The starting design, an antibody Fv, sat against a largely helical surface of a bacterial AraC family transcriptional regulator.

Target sequence: MNVNQETLEKISTMSGTKLKNLFKEKYGQSITEYTQGKRMNVAETLLLNTKLPIKEIAQSVGYSSHSKFSIYYKRYKGKLPSEVRNLTCDHHNLNCDCSD

Starting design: VH: EVQLQESGPSLVKPSQTLSLTCSVTGDSVTDDVWSWIRKFPGNKLEYMGYINAFGNTYYHPSLKSRISITRDTSKNQYYLQLNSVTTEDTATYYCARRSGDYWGQGTSVTVSS VL: DIVLTQSPATLSVTPGDSVSLSCRASQSVKRLLHWYQQKSHESPRLLIKYAKTLESGIPSRFSGSGSGTDFTLSINSVETEDFGMYFCQQNLDDLYTFGGGTKLEIK

Predicted structure:
Amino acid sequence: MNVNQETLEKISTMSGTKLKNLFKEKYGQSITEYTQGKRMNVAETLLLNTKLPIKEIAQSVGYSSHSKFSIYYKRYKGKLPSEVRNLTCDHHNLNCDCSD
Amino acid sequence: EVQLQESGPSLVKPSQTLSLTCSVTGDSVTDDVWSWIRKFPGNKLEYMGYINAFGNTYYHPSLKSRISITRDTSKNQYYLQLNSVTTEDTATYYCARRSGDYWGQGTSVTVSS
Amino acid sequence: DIVLTQSPATLSVTPGDSVSLSCRASQSVKRLLHWYQQKSHESPRLLIKYAKTLESGIPSRFSGSGSGTDFTLSINSVETEDFGMYFCQQNLDDLYTFGGGTKLEIK
């Protein structure tokens, strides 16, 4: 599917239930699912390229619940945030979050 | 228990489109990452691509111009479409969850005149 | 592409021998390296996930080690049911890649 986030946001502010149904019928996913995918792309970039605690990554992409973030990330990538960060927590780093 | 079952033709002519279905039970195609993997004669495995819980797809670069992975969430199925096949696409095709914690039984596809 | 190189290509052993299979990655895959077994006429089966975690239902004679670029699958006291193909796979990036495989065969 080749629809950018800006286009989706514009479409979603224009109309209600009918547009949501047409979007899902055409693209096989809801507008909400598409937007969550974009958040997960940002989260993955942070997981791979920084040492930010997983809890801070979750908050930065809009999740107040660490466990909810981990569930959605797994649905996006088929693995947990902790699995991307190695399965061994660095106990000398007090900001390290080993839980999902 | 998660189970995957491939279905589709065993013989496809060159230049035509290969279409395969994966039927999933014990899990939902909207809850995880779902893959297509093939094994060539000579025991070489190739990861072809996936569709994730958000409906986003990833495709092997060598296949990108010919491959499509889609799903039907009401049937709990996902699909492989490979266009313009040649004899080099002869392989056993597997559907799999994630990178391969559950696999289907595989379906043998021969591309021949 | 992250290239996984498995060695040896073929390993001939007698049941009861202990063996090690090598997988080397062209760049670090951290611990996102998995091992699969495929016997004749069967689908691949996940043995070891994340370099060293034994999958449920897999016999304890299988073990995995390594991180980064060098990985080993070990089979302690090979049984006749263990003969077949072994593949490593990485899923660090979206292009999941497999090694070329090692055939474990009876001597």

Binder residues are marked HC (heavy chain) or LC (light chain), unmarked residues are the target's, and numbering is sequential along each chain. The HC loops gathered around K74 to G78, where a helix ends, while the LC loops met K77, K79, E83 and N86. All structures and outcomes were computed predictions, not assay measurements. Each round was compared with the working design, the best so far.

Round 1 tested HC N52Y/F54Y in CDR-H2. HC N52 had hydrogen-bonded to the Y76 backbone, and HC F54 had packed against Q36, M40, Y72 and Y76. The pair was likely a large setback for predicted binding. No reliable pose emerged, perhaps because the larger side chains did not fit.

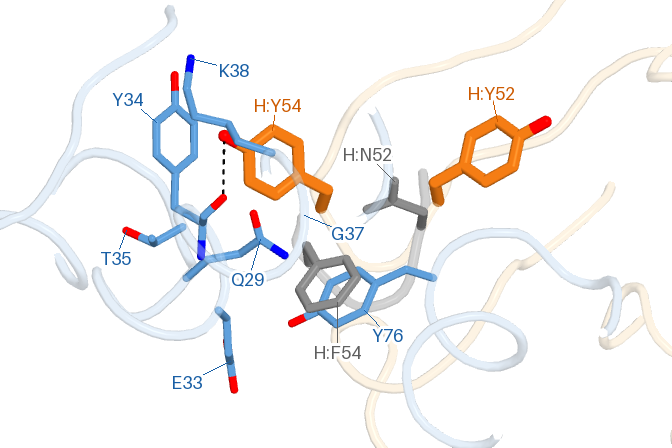
HC N52Y/F54Y is shown near Q29, E33 and Y76, with old side chains gray, new ones orange and target residues blue. Only one of the repeated predictions is pictured each time, with dashes for its possible hydrogen bonds; the text goes by what most predictions agree on, which may be fewer bonds.

Round 2 made HC R98Y in CDR-H3, where the arginine had rested on G78 near the like charge of K74. The mutant was predicted to bind worse. Tyrosine kept the G78 contact, but LC L32 moved from K79 to L87 and LC N91 lost its hydrogen bond to K79, possibly outweighing any relief of repulsion.

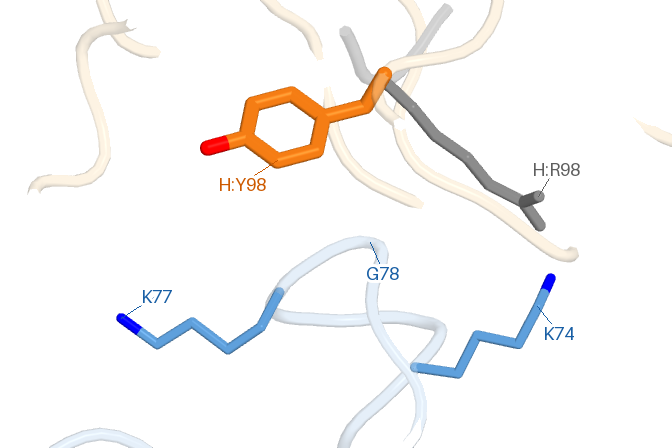
HC R98Y is shown with K74, K77 and G78.

In round 3, HC F54K replaced the ring lying against Q36, M40, Y72 and Y76. Introducing it decreased predicted affinity. Lysine touched only Y76, and LC L32 left K79. A flexible cation probably suited this partly aromatic patch beside R75 poorly.

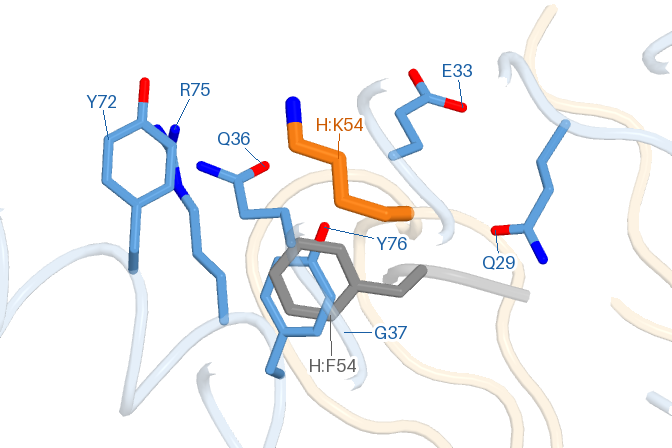
HC F54K is shown with Q36, Y72, R75 and Y76.

Round 4 combined HC T30L/V33T in CDR-H1 with LC L32I in CDR-L1. HC T30 had grazed R75, HC V33 had covered K77 and G78, and LC L32 had leaned on K79. The set was likely a setback in the model. The HC residues kept their contacts and HC D32 gained packing on K74, but LC I32 left K79 and only brushed L48 and L87. No single cause could be assigned.

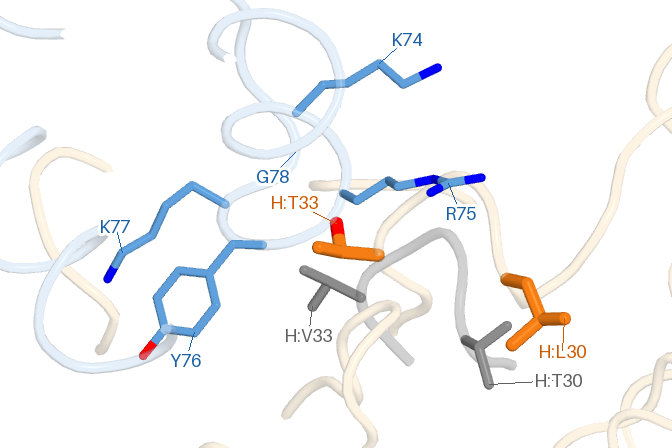
HC T30L/V33T is shown with R75, K77 and G78.

Round 5 tried HC A53W, where alanine had nestled against R75, hydrogen-bonded backbone to backbone. The mutation made predicted binding far worse. The complex could not be placed with confidence, suggesting that so close an approach left no room for an indole.

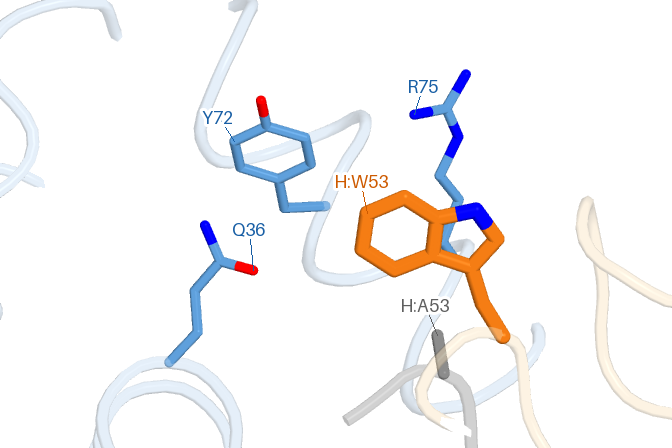
HC A53W is shown with Q36, Y72 and R75.

Round 6 paired HC N52L, at the Y76 contact, with LC D94N in CDR-L3, whose aspartate had formed a salt bridge with K77 near the like charge of E44. Introducing both sharply decreased predicted affinity. The pose was uncertain, but neither new side chain could reproduce its predecessor's interaction, so either might have been responsible.

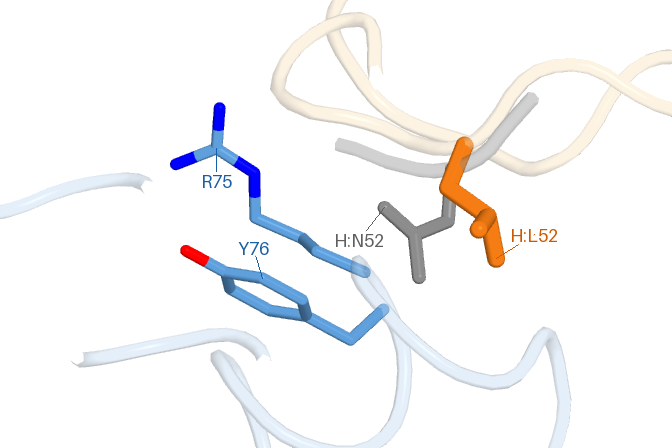
HC N52L is shown with R75 and Y76.

Round 7 joined HC F54N, at the Y72 and Y76 patch, to LC K30Q/R31T. LC K30 had lain against N86, and LC R31 had skimmed N86 and T88. A large setback was predicted. HC N54 retained only Y76, LC Q30 grazed L48 and V84, and LC T31 met N86. Reduced nonpolar packing plausibly contributed.

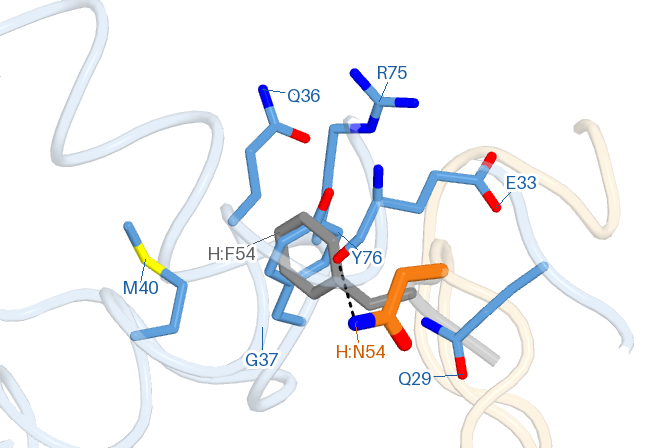
HC F54N is shown with Q36, M40 and Y76.

In round 8, HC V33E replaced the valine over K77 and G78. The binder was expected to bind far worse. No dependable pose was found. Despite the lysines nearby, the site probably could not offset the cost of stripping water from a carboxylate.

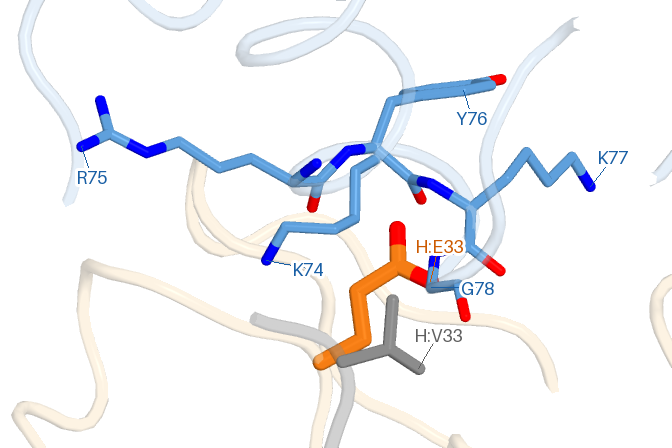
HC V33E is laid onto the earlier design's pose beside K74, K77 and G78.

Round 9 made HC N52I alone, changing the amide bonded to the Y76 backbone. Introducing it greatly decreased computed affinity. The pose was again unresolved. Isoleucine is branched and its side chain cannot hydrogen-bond, so the amide's shape or bonding appeared important.

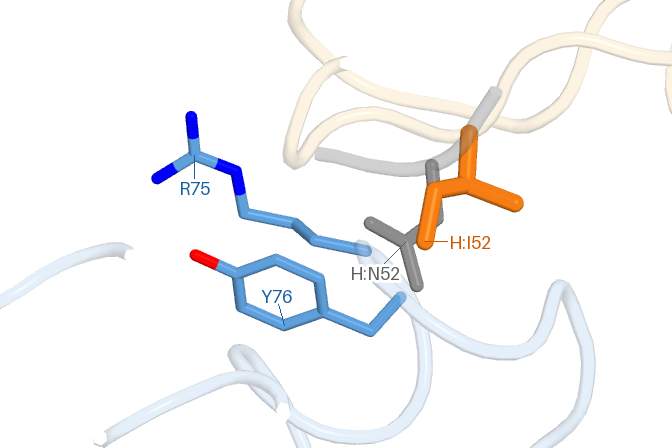
HC N52I is shown with R75 and Y76.

Round 10 combined HC F54V, at the aromatic patch, with LC R31Y/T53Y. LC R31 had only brushed N86 and T88, and LC T53 in CDR-L2 had lacked a steady contact. The set was likely a wash for predicted binding. HC V54 kept only Y76 and LC L32 left K79, while LC Y31 settled on N86 and LC Y53 skimmed N86 to T88. The tyrosines may have offset the lost packing.

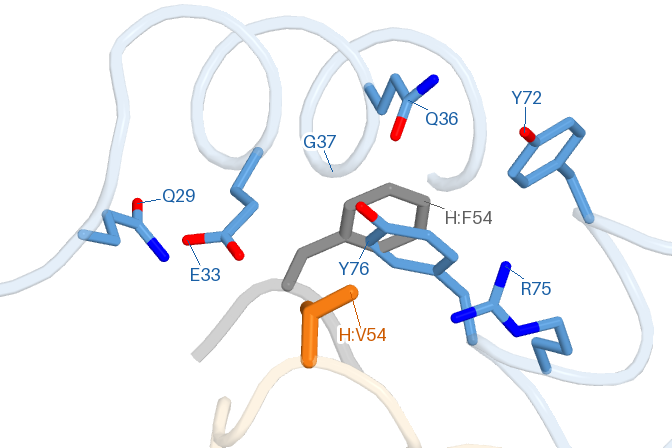
HC F54V is shown with Q36, Y72 and Y76.

Round 11 tested HC D31N with LC R31K. The aspartate had formed a salt bridge with R75, and the arginine had lain loosely by N86 and T88. The pair was predicted to make the binder bind better and entered the working design. HC N31 hydrogen-bonded to R75 and, through its backbone, to K74, while LC K31 packed against N86. Either change could have supplied the gain.

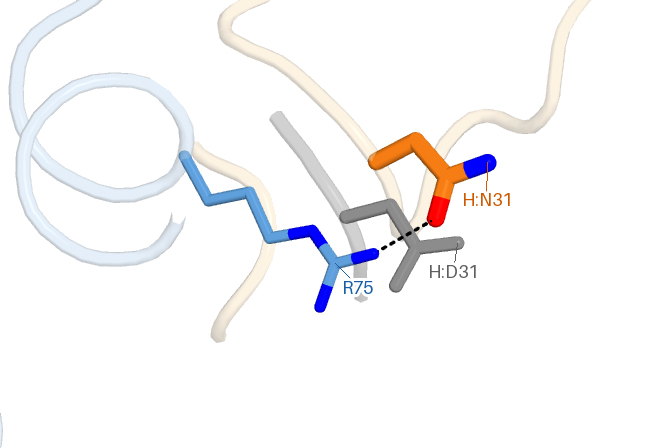
HC D31N is shown with R75.

Round 12 made HC F54W with LC L32A/N91D. HC F54 now lay on Y72, R75 and Y76, LC L32 grazed L48, K79 and V84, and the LC N91 backbone bonded to K79. Introducing the three decreased predicted affinity. Yet HC W54 added E33 and Q36, LC A32 met L87, LC D91 added a salt bridge with K79, and LC K31 bonded to the C89 backbone. These contacts did not explain the decline.

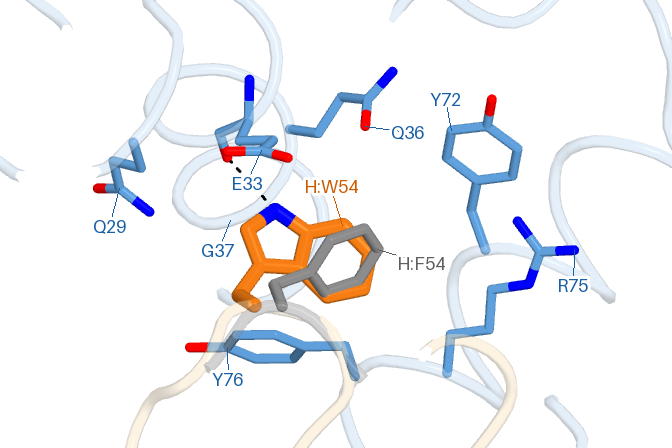
HC F54W is shown with E33, Q36, Y72, R75 and Y76.

Round 13 paired HC N52D, at the Y76 hydrogen bond, with the reversion LC K31R, at the N86 contact. This was likely a large setback in the model. Both residues kept their packing, but the bond to Y76 vanished. Charged aspartate cannot donate a hydrogen bond as asparagine does, a plausible cause, though the reversion may have contributed.

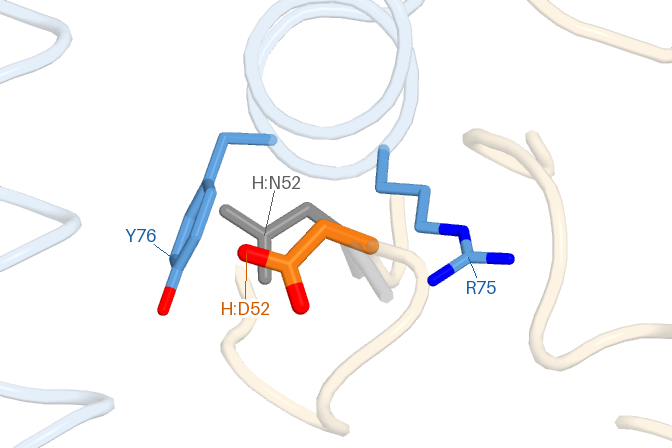
HC N52D is shown with R75 and Y76.

Round 14 combined HC D32E/F54Y with LC N91F. The old residues had supplied, respectively, a salt bridge with K74, packing on Y72, R75 and Y76, and a backbone bond to K79. The variant was predicted to bind far worse. Every mutation added bulk, but without a trustworthy pose the cause remained open.

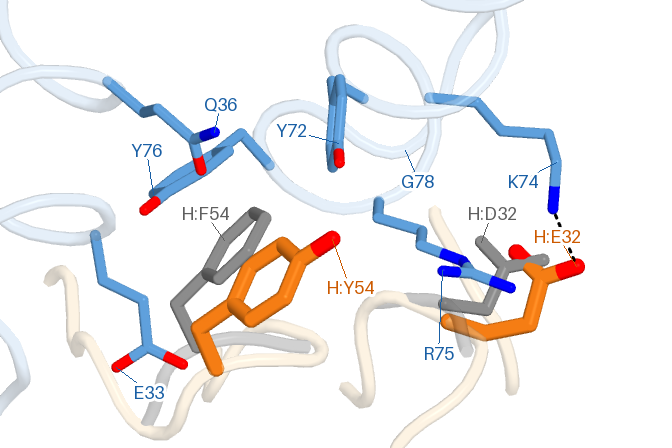
HC D32E/F54Y is shown with Y72, K74, R75 and Y76.

In round 15, LC K31N replaced the lysine resting on N86. Introducing it increased predicted affinity, and it was carried forward. The asparagine hydrogen-bonded to the backbones of E83 and V84, suggesting that a short amide matched this helix end better than a long cation.

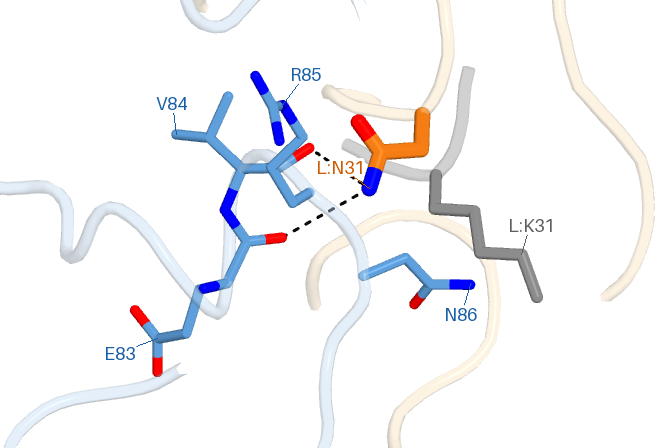
LC K31N is shown with E83, V84 and N86.

Round 16 joined HC V33L/A53G to LC L92I. HC V33 had covered K77 and G78, HC A53 had packed against and bonded to R75, and LC L92 had touched L48. The set was likely an improvement in predicted binding and was kept. These contacts persisted, except that glycine held R75 by the backbone bond alone. The HC T30 backbone gained a bond to R75 and LC L32 settled on L48, while LC D94 lost its salt bridge with K77. The interface may have reseated, though no mutation could be credited alone.

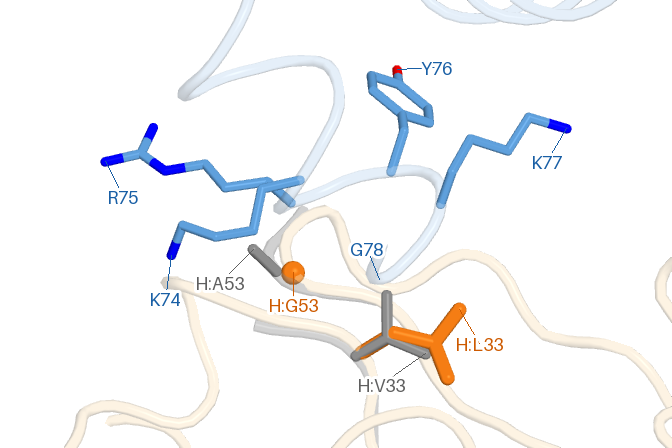
HC V33L/A53G is shown with R75, K77 and G78.

Round 17 tested HC N31R with LC L32F. The asparagine's backbone had bonded to K74, and the leucine had lain on L48. The pair made computed binding worse. The K74 bond survived and LC F32 spanned L48, K79 and V84, but LC K30 and LC I92 lost L48 and HC T30 lost its bond to R75. The ring may have displaced its neighbours.

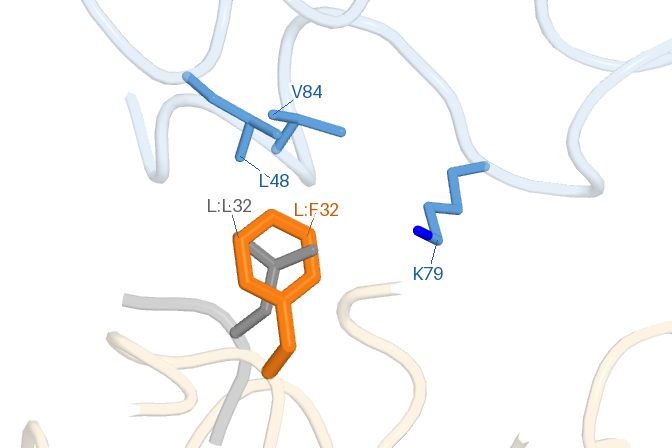
LC L32F is shown with L48, K79 and V84.

Round 18 combined the reversions HC L33V/G53A with LC N31R. HC L33 had covered K77 and G78, HC G53 had bonded to R75, and LC N31 by then only grazed E83, V84 and N86. Introducing them decreased predicted affinity. HC A53 regained packing on R75, LC R31 bonded to N86, and LC D94 and LC Y96 engaged K77. However, HC D32 lost packing on K74 and LC L32 left L48, which perhaps mattered more.

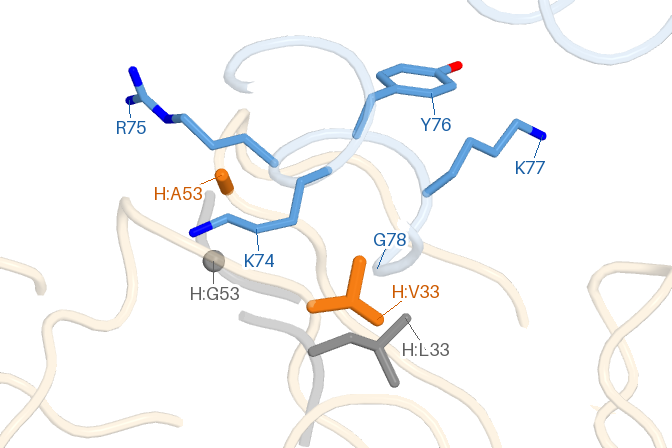
HC L33V/G53A is shown with K74, R75, K77 and G78.

The best design overall was that of round 16, carrying HC D31N/V33L/A53G and LC R31N/L92I. Its interface was confidently modelled, and it was predicted to bind far better than the start.

Final design: VH: EVQLQESGPSLVKPSQTLSLTCSVTGDSVTNDLWSWIRKFPGNKLEYMGYINGFGNTYYHPSLKSRISITRDTSKNQYYLQLNSVTTEDTATYYCARRSGDYWGQGTSVTVSS VL: DIVLTQSPATLSVTPGDSVSLSCRASQSVKNLLHWYQQKSHESPRLLIKYAKTLESGIPSRFSGSGSGTDFTLSINSVETEDFGMYFCQQNIDDLYTFGGGTKLEIK

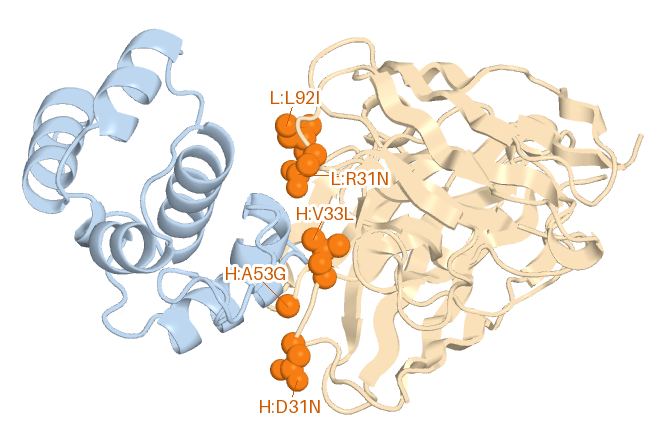
The whole final complex is shown with the target pale blue, the binder pale orange and side chains that differ from the start as orange spheres.

Against this target, the predictions favored a close fit to K74 through G78, secured largely by hydrogen bonds involving backbone atoms. That meant asparagine at HC 52, a very small residue at HC 53, an aliphatic one at HC 33, and retention of HC D32 and HC R98. Asparagine at HC 31 belonged to an improving pair. No variant replacing HC F54 did better, although valine was tolerated alongside two LC tyrosines. On the LC, the predictions favored asparagine at LC 31 near E83 and V84, aliphatic residues at LC 32 and LC 92 against L48, and the LC N91 backbone bond to K79. They disfavored replacing HC N52, bulk at HC 53, an acid at HC 33 and lysine at HC 54, and extra contacts or salt bridges alone did not ensure better predicted binding.